A proline, its side chain closed into a ring with the backbone, sits in a largely helical patch of the bacterial UPF0758 protein YkfG, among leucines, valines and charged residues. YkfG was the target for a 64-residue minibinder with two helices.

Target sequence: MKQLSFLPGEMTPQDRRLIQRALRALDRHLHEPGVAFTSTHAVREWLRLHMAALEREEFRVLYLDNQNQLIAHETLFTGTINRTEVHPREVVKRALHFNAAAVILAHNHPSGETTPSQADKTLTQRLVQVLQLVDIRVPDHLIVGGRQIYSFAEHGLL

Starting binder sequence: MSELERLEAELAVLQAEHAVAHGEYIRAKREGRDPGEIARLKRKSIAILWEVLETEYQIDRLQQ

The two are predicted to dock like this:
Amino acid sequence: MKQLSFLPGEMTPQDRRLIQRALRALDRHLHEPGVAFTSTHAVREWLRLHMAALEREEFRVLYLDNQNQLIAHETLFTGTINRTEVHPREVVKRALHFNAAAVILAHNHPSGETTPSQADKTLTQRLVQVLQLVDIRVPDHLIVGGRQIYSFAEHGLL
Amino acid sequence: MSELERLEAELAVLQAEHAVAHGEYIRAKREGRDPGEIARLKRKSIAILWEVLETEYQIDRLQQ
């Protein structure tokens, strides 16, 4: 089987076609009845396929119901993530709009580095605190850098 | 007083009001009070939280 290969900032046309096929298959799988989106494997593969090759930083939120099934996902911000770019007000607004029971936070580093910055940690702490006040869980924050994924939960930051 | 100082003072008051309202909601849940009362207290707490978040947003914009 041909293995996906990413050079910094570049993908071949063949790689793009393969990724698009995988994304369509993953989207169908994730919307099937009885499939919970809390499987770390499914979430990580979804994030790799959607975010690993992005040229700009994006902050995405995955909205989950009480049964941990994916309801929706959105890119809320594009560009360098800091306090003035990702506002708790907007995250809460969208989570309540979808009637989410939980949210998974995700963003990418085009550099390929997955170590969270201090700004990433501060933002995550603030979002967890605010979302808890409206009874919305934050199971994890995942940082995508190429094929690597950093989990805040696995590193004790959640 | 500067606009930033005014907003920061307002934020402190709203945070205190929210803490009280949120505490009332949590107490009502813990005590197993009437579901309608619990829902009303939750809405009150969220309304104040919304003012907190709006004020934080305004402060962030002034510091850009």

Nothing was measured in the laboratory: all structures and outcomes described here were computed predictions. Each mutant was made from the running best and compared with it, beginning with the starting design, which had no reliable placement on the target.

The first mutant had glutamate in place of Leu49 and tryptophan in place of Asp60, both on the binder's second helix, where neither old residue had an assignable partner. With these replacements, the target was predicted to find the binder a looser partner. The placement stayed uncertain, leaving no contacts to explain the decline, and the pair was dropped.

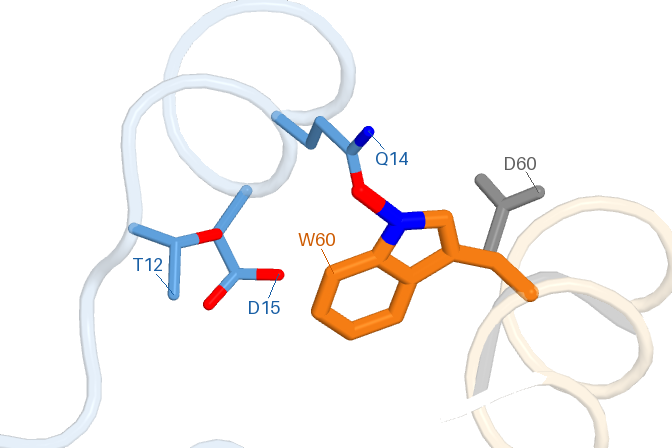
Tryptophan (orange) in place of Asp60 (gray), with target Thr12, Gln14 and Asp15 (blue) and the old binder laid onto the new pose. Here and below, any dashes link polar atoms that lie close in one sampled model; the text counts only contacts that most of the models share.

Next came tyrosine in place of Lys29 on the first helix, with asparagine in place of Glu54 and glutamate in place of Tyr57 on the second. What the old residues touched was unknown. This redistribution of charge seemed to hurt predicted binding. No dependable pose emerged, and the starting design stood.

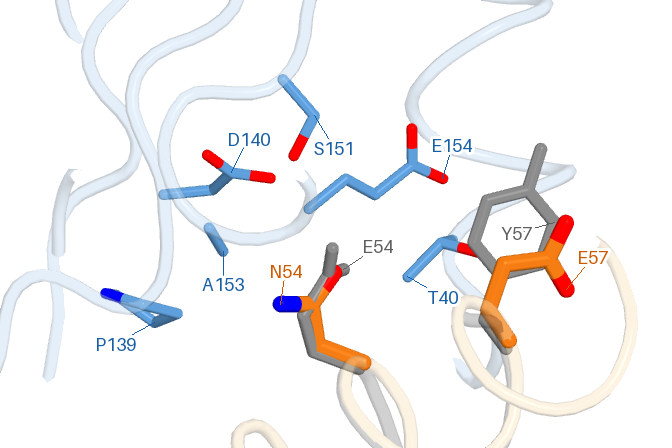
Asparagine in place of Glu54 and glutamate in place of Tyr57, with target Thr40, Pro139, Asp140 and Glu154, the old binder laid onto the new pose.

Glutamate in place of Tyr25 exchanged a first-helix aromatic ring, of undetermined contacts, for a carboxylate. Its modelled effect on binding was a probable impairment. With neither version securely docked, the cause was obscure, and tyrosine stayed.

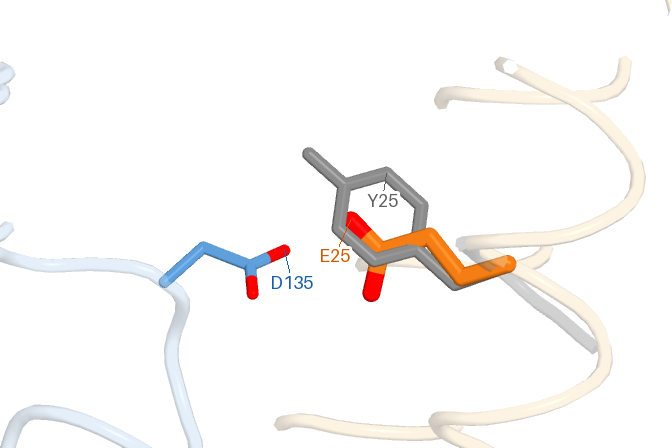
Glutamate in place of Tyr25, with target Asp135 and the old binder laid onto the new pose.

Phenylalanine in place of His18, on the first helix, was paired with glutamate in place of Asp60; neither original had a defined partner. Predicted affinity was diminished versus the running best. The less polar ring and longer acid produced no settled interface, and were set aside.

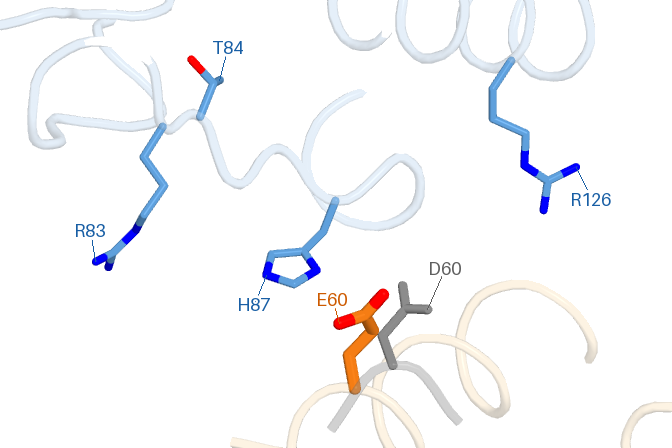
Glutamate in place of Asp60, with target Arg83, Thr84, His87 and Arg126.

Valine in place of Leu49 and glutamine in place of Glu54 shortened a hydrophobic side chain and removed a charge, again at positions without established contacts. So altered, the binder was expected to hold the target more loosely. Its pose was too doubtful to suggest why, and neither replacement was kept.

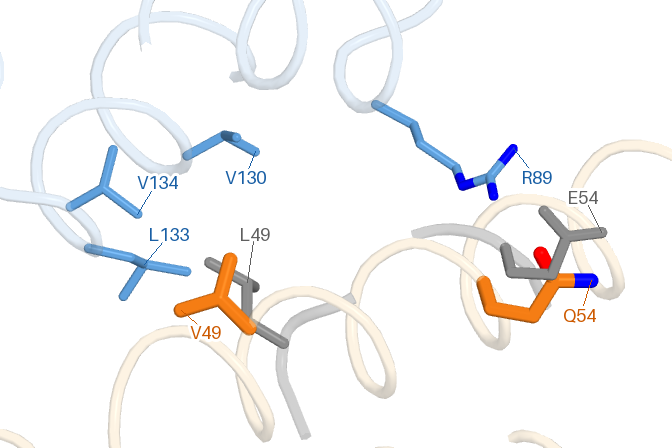
Valine in place of Leu49 and glutamine in place of Glu54, with target Arg89, Val130, Leu133 and Val134.

Asparagine in place of Leu53 and serine in place of Glu56 put small polar groups at two second-helix positions whose partners were unresolved. In the prediction, the change seemed to hurt. This mutant also lacked a trustworthy placement and was discarded.

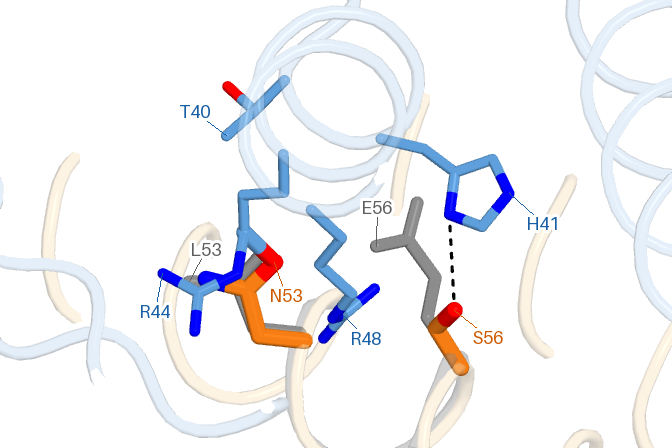
Asparagine in place of Leu53 and serine in place of Glu56, with target Thr40, His41, Arg44 and Arg48, the old binder laid onto the new pose.

Methionine in place of Lys29 and alanine in place of Glu56 removed one charge from each helix, neither with a known partner. The computed result was a probable impairment of binding. No credible interface appeared to account for it, and the starting design remained the running best.

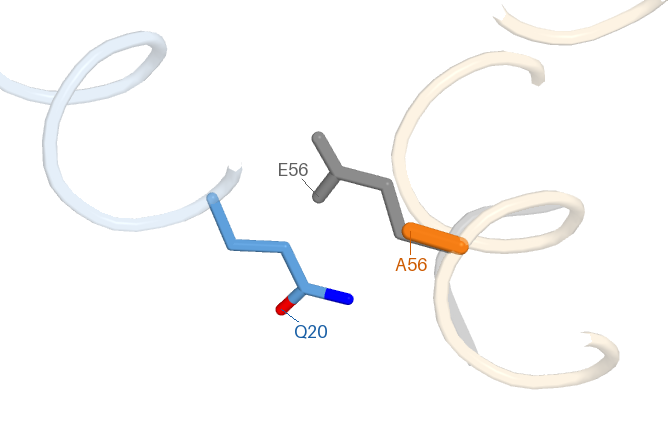
Alanine in place of Glu56, with target Gln20 and the old binder laid onto the new pose.

Isoleucine in place of Val13, on the first helix, came with leucine in place of Trp50, on the second; neither old residue could be located against the target. Predicted affinity was greatly improved, and this mutant became the running best. The binder now had a defined pose, with Leu50 resting against target Val92 and Lys93, while Ile13 made no lasting contact. Leucine may have fitted against the valine and the lysine's hydrocarbon stem where a bulky indole could not, although the two replacements were never tested apart.

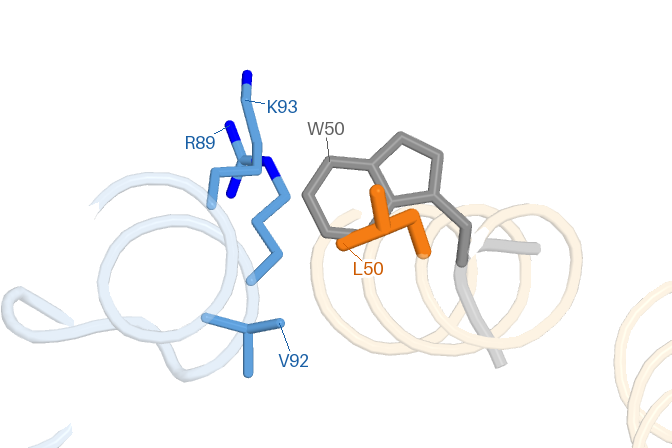
Leucine in place of Trp50, with target Arg89, Val92 and Lys93.

The next mutant combined isoleucine in place of His18, histidine in place of Tyr57 and glutamate in place of Asp60. His18 had lain against target Leu133 and Tyr57 against target His87, while Asp60 had no regular partner. The target was predicted to find this an essentially unchanged partner, so it was not kept. His57 hydrogen-bonded to target His87, Ile18 only grazed target Leu133, and Glu60 stayed unengaged. Binder His22 gained a hydrogen bond to the backbone of target Leu133, and binder Leu49 took over target Val130 from binder Leu53. Gains and losses may have cancelled.

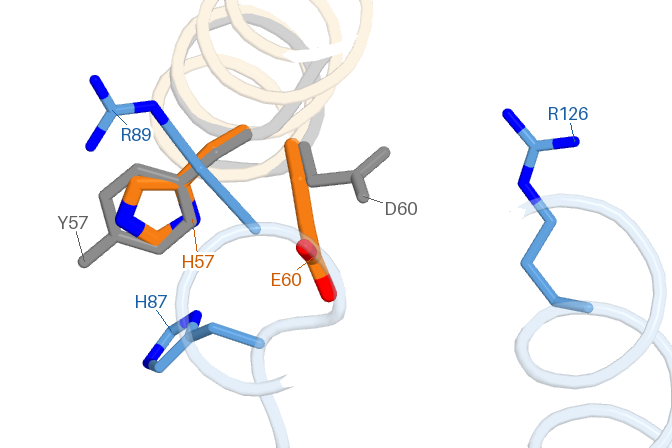
Histidine in place of Tyr57 and glutamate in place of Asp60, with target His87, Arg89 and Arg126.

Isoleucine in place of His18 was then paired with glutamate in place of Gln15. Of these first-helix residues, only His18 had consistently touched the target, at Leu133. The change seemed to help predicted binding, and both replacements were carried forward. Locally there was little to explain it, since Glu15 found no steady partner and Ile18 merely brushed target Leu133. Elsewhere, binder Tyr25 settled against target Asp135, and binder Leu49 again succeeded Leu53 on target Val130. The benefit may have come from this reseating, but could not be assigned to either replacement alone.

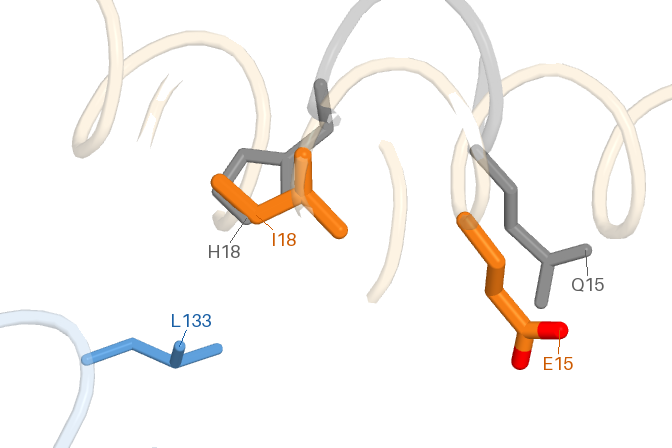
Isoleucine in place of His18 and glutamate in place of Gln15, with target Leu133.

Arginine in place of Ile18 came with glutamate in place of Leu49. Ile18 had skimmed target Leu133, and Leu49 had pressed against target Val130 and Leu133. The modelled effect was a probable impairment, and a large one, so the pair was rejected. The binder lost its defined pose. A likely reason was that charged groups must shed water to lie against valine and leucine, which offer no polar side-chain partners in return.

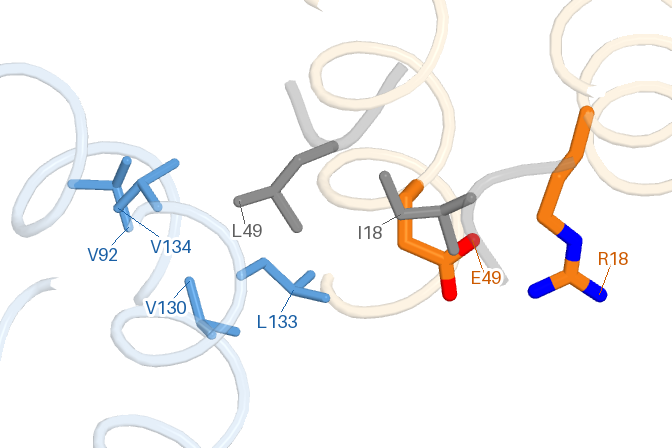
Glutamate in place of Leu49 and arginine in place of Ile18, with target Val92, Val130, Leu133 and Val134.

Another mutant had isoleucine in place of Tyr25 and glutamate in place of Leu50. Tyr25 had leaned on target Asp135 and hydrogen-bonded to it, whereas Leu50 by now touched target Val92 and Lys93 only lightly. Computed affinity was sharply diminished versus the running best, which was retained. Neither new residue held a steady contact, and binder Leu49 lost target Leu133. Removing the tyrosine's hydrogen bond in this pose, placing a charge beside the nonpolar patch, or both could have been responsible.

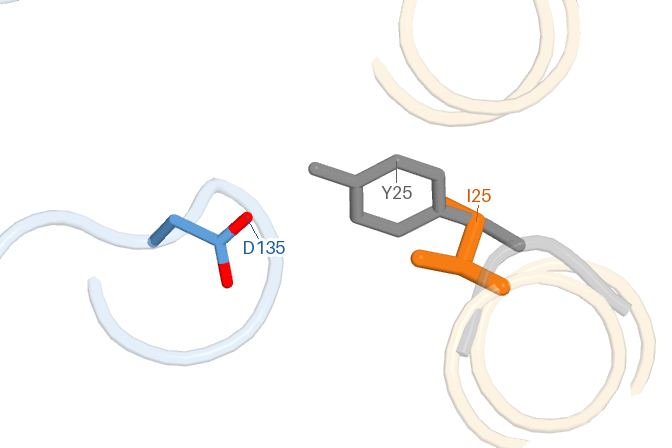
Isoleucine in place of Tyr25, with target Asp135.

Histidine in place of Tyr57 was next tried alone. The tyrosine had rested against target His87 and Arg89. With this replacement, the target was expected to bind the design about as well as before, and tyrosine stayed. The smaller ring kept contact with target His87 and added a hydrogen bond to it, but gave up target Arg89, plausibly an even trade.

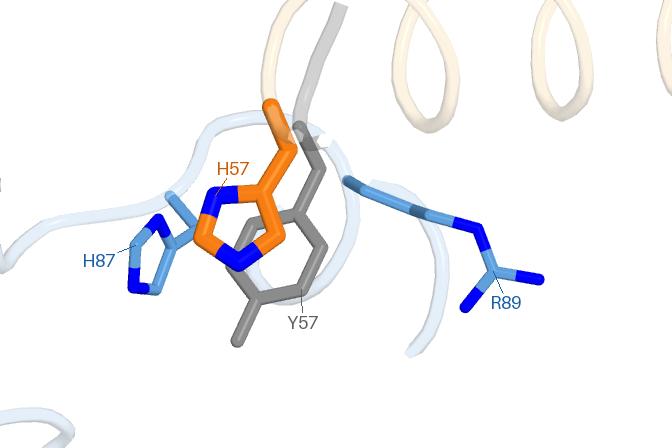
Histidine in place of Tyr57, with target His87 and Arg89.

Glutamate in place of Leu49 was then combined with valine in place of Leu50. Leu49 had covered target Val130 and Leu133, and Leu50 had just reached target Val92 and Lys93. The change seemed to hurt modelled binding badly and was discarded. No reliable pose survived. Glutamate at position 49 had now appeared in three mutants predicted to be weaker, suggesting that a carboxylate suited this nonpolar surface poorly, though it always had a companion replacement.

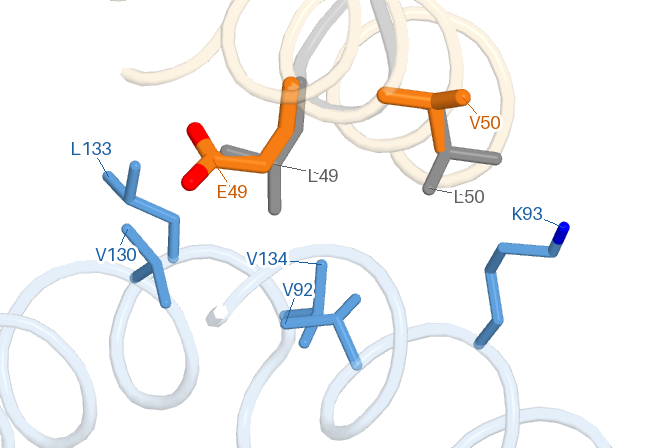
Glutamate in place of Leu49 and valine in place of Leu50, with target Val92, Lys93, Val130, Leu133 and Val134, the mutant laid onto the earlier design's pose.

Leucine in place of Glu56 altered a second-helix residue that had formed a salt bridge with target Arg126. The prediction was a probable improvement in binding, and this mutant became the running best. Leu56 lay against target Gln129, and the pose shifted. Binder Ile18 now packed against target Leu133 and Val134, binder His22 moved from the former to the latter, and binder Tyr25 left target Asp135. An exposed salt bridge often contributes little because water competes for both charges, so closer nonpolar packing may have outweighed the lost polar contacts.

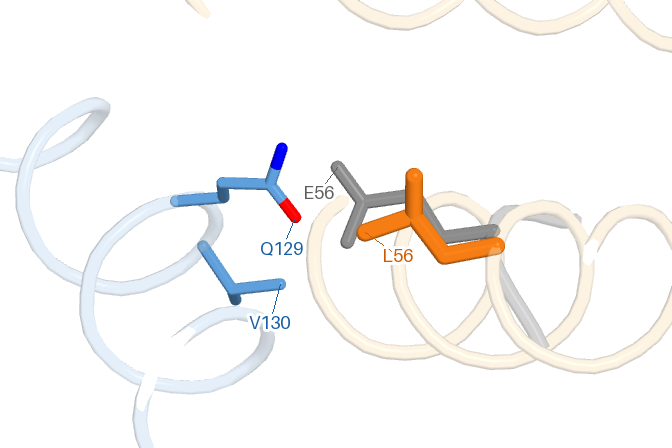
Leucine in place of Glu56, with target Gln129 and Val130 and the old binder laid onto the new pose.

Asparagine in place of Tyr25 was joined by histidine in place of Tyr57 and glutamate in place of Asp60. In the shifted pose, Tyr25 had scarcely reached target Asn99, Tyr57 had touched target Thr84, Glu85, Pro88 and Arg126, and Asp60 had made a salt bridge with that arginine. Predicted affinity improved over the running best, and all three were kept. His57 packed against target Arg126 and hydrogen-bonded to it, while Glu60 preserved the salt bridge. Asn25 had no stable contact, and binder Leu50 left target Val92 and Lys93. Better pairing with the arginine might explain why His57 and Glu60, part of a neutral mutant before the shift, now accompanied a gain, but a contribution from Asn25 could not be excluded.

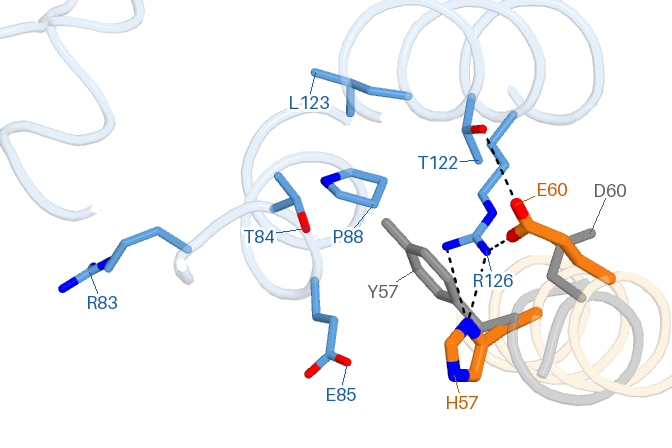
Histidine in place of Tyr57 and glutamate in place of Asp60, with target residues including Thr84, Glu85, Pro88, Thr122 and Arg126.

Histidine in place of Glu15 was paired with arginine in place of His57. Glu15 had come to lie against target Leu133, and His57 had held its hydrogen bond and packing with target Arg126. With these replacements, the target was predicted to find the binder a far looser partner, and they were rejected. The pose became indeterminate. Repulsion between Arg57 and target Arg126 was a plausible cause, although the replacement at position 15 may also have mattered.

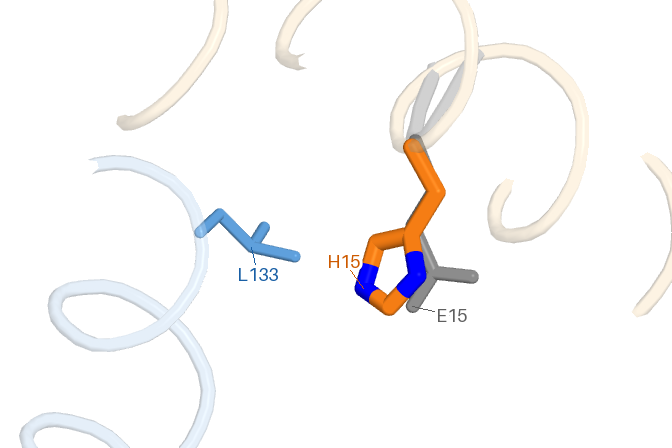
Histidine in place of Glu15, with target Leu133 and the mutant laid onto the earlier design's pose.

The best design overall therefore differed from the start by Ile13, Glu15, Ile18, Asn25, Leu50, Leu56, His57 and Glu60. It had a confidently modelled interface and was predicted to bind far better than the starting design.

Final binder sequence: MSELERLEAELAILEAEIAVAHGENIRAKREGRDPGEIARLKRKSIAILLEVLETLHQIERLQQ

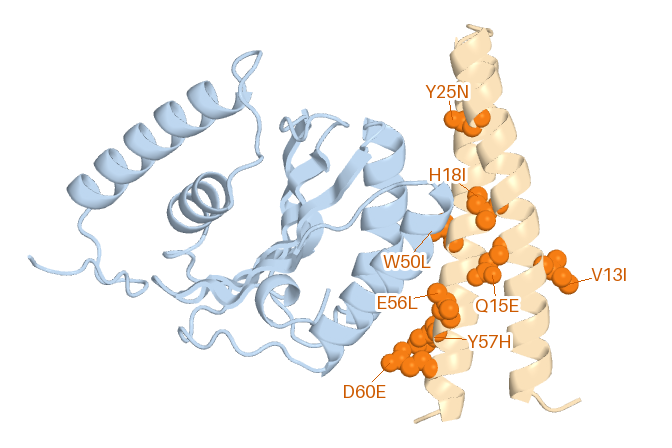
The final complex, with the target pale blue, the binder pale orange and the side chains that differ from the start as orange spheres.

The predictions favored a binder that met the target's nonpolar patch with aliphatic side chains. At the center, binder Leu49 touched target Val92, Leu96, Val130, Leu133 and Val134, surrounded by binder Ile18, Ile46, Val52 and Leu53. Leucine was preferred to glutamate at position 56, against target Gln129, the only gain traced to a single replacement. With less certainty, it was also preferred to tryptophan at position 50, which ended beside target Arg89.

At the rim, the favored design used polar partners. Binder His22 hydrogen-bonded to the target's Val134 backbone and Asp135, and binder Lys42 to the target's Leu96 backbone and Asn99, though neither was ever varied. A hydrogen-bonding histidine at position 57 and an acid at position 60 together met target Arg126. The choices to avoid, each inferred from mutants with paired replacements, were charges at positions 18 and 50, an arginine at position 57 facing the target's own, and, most consistently, a carboxylate in place of Leu49.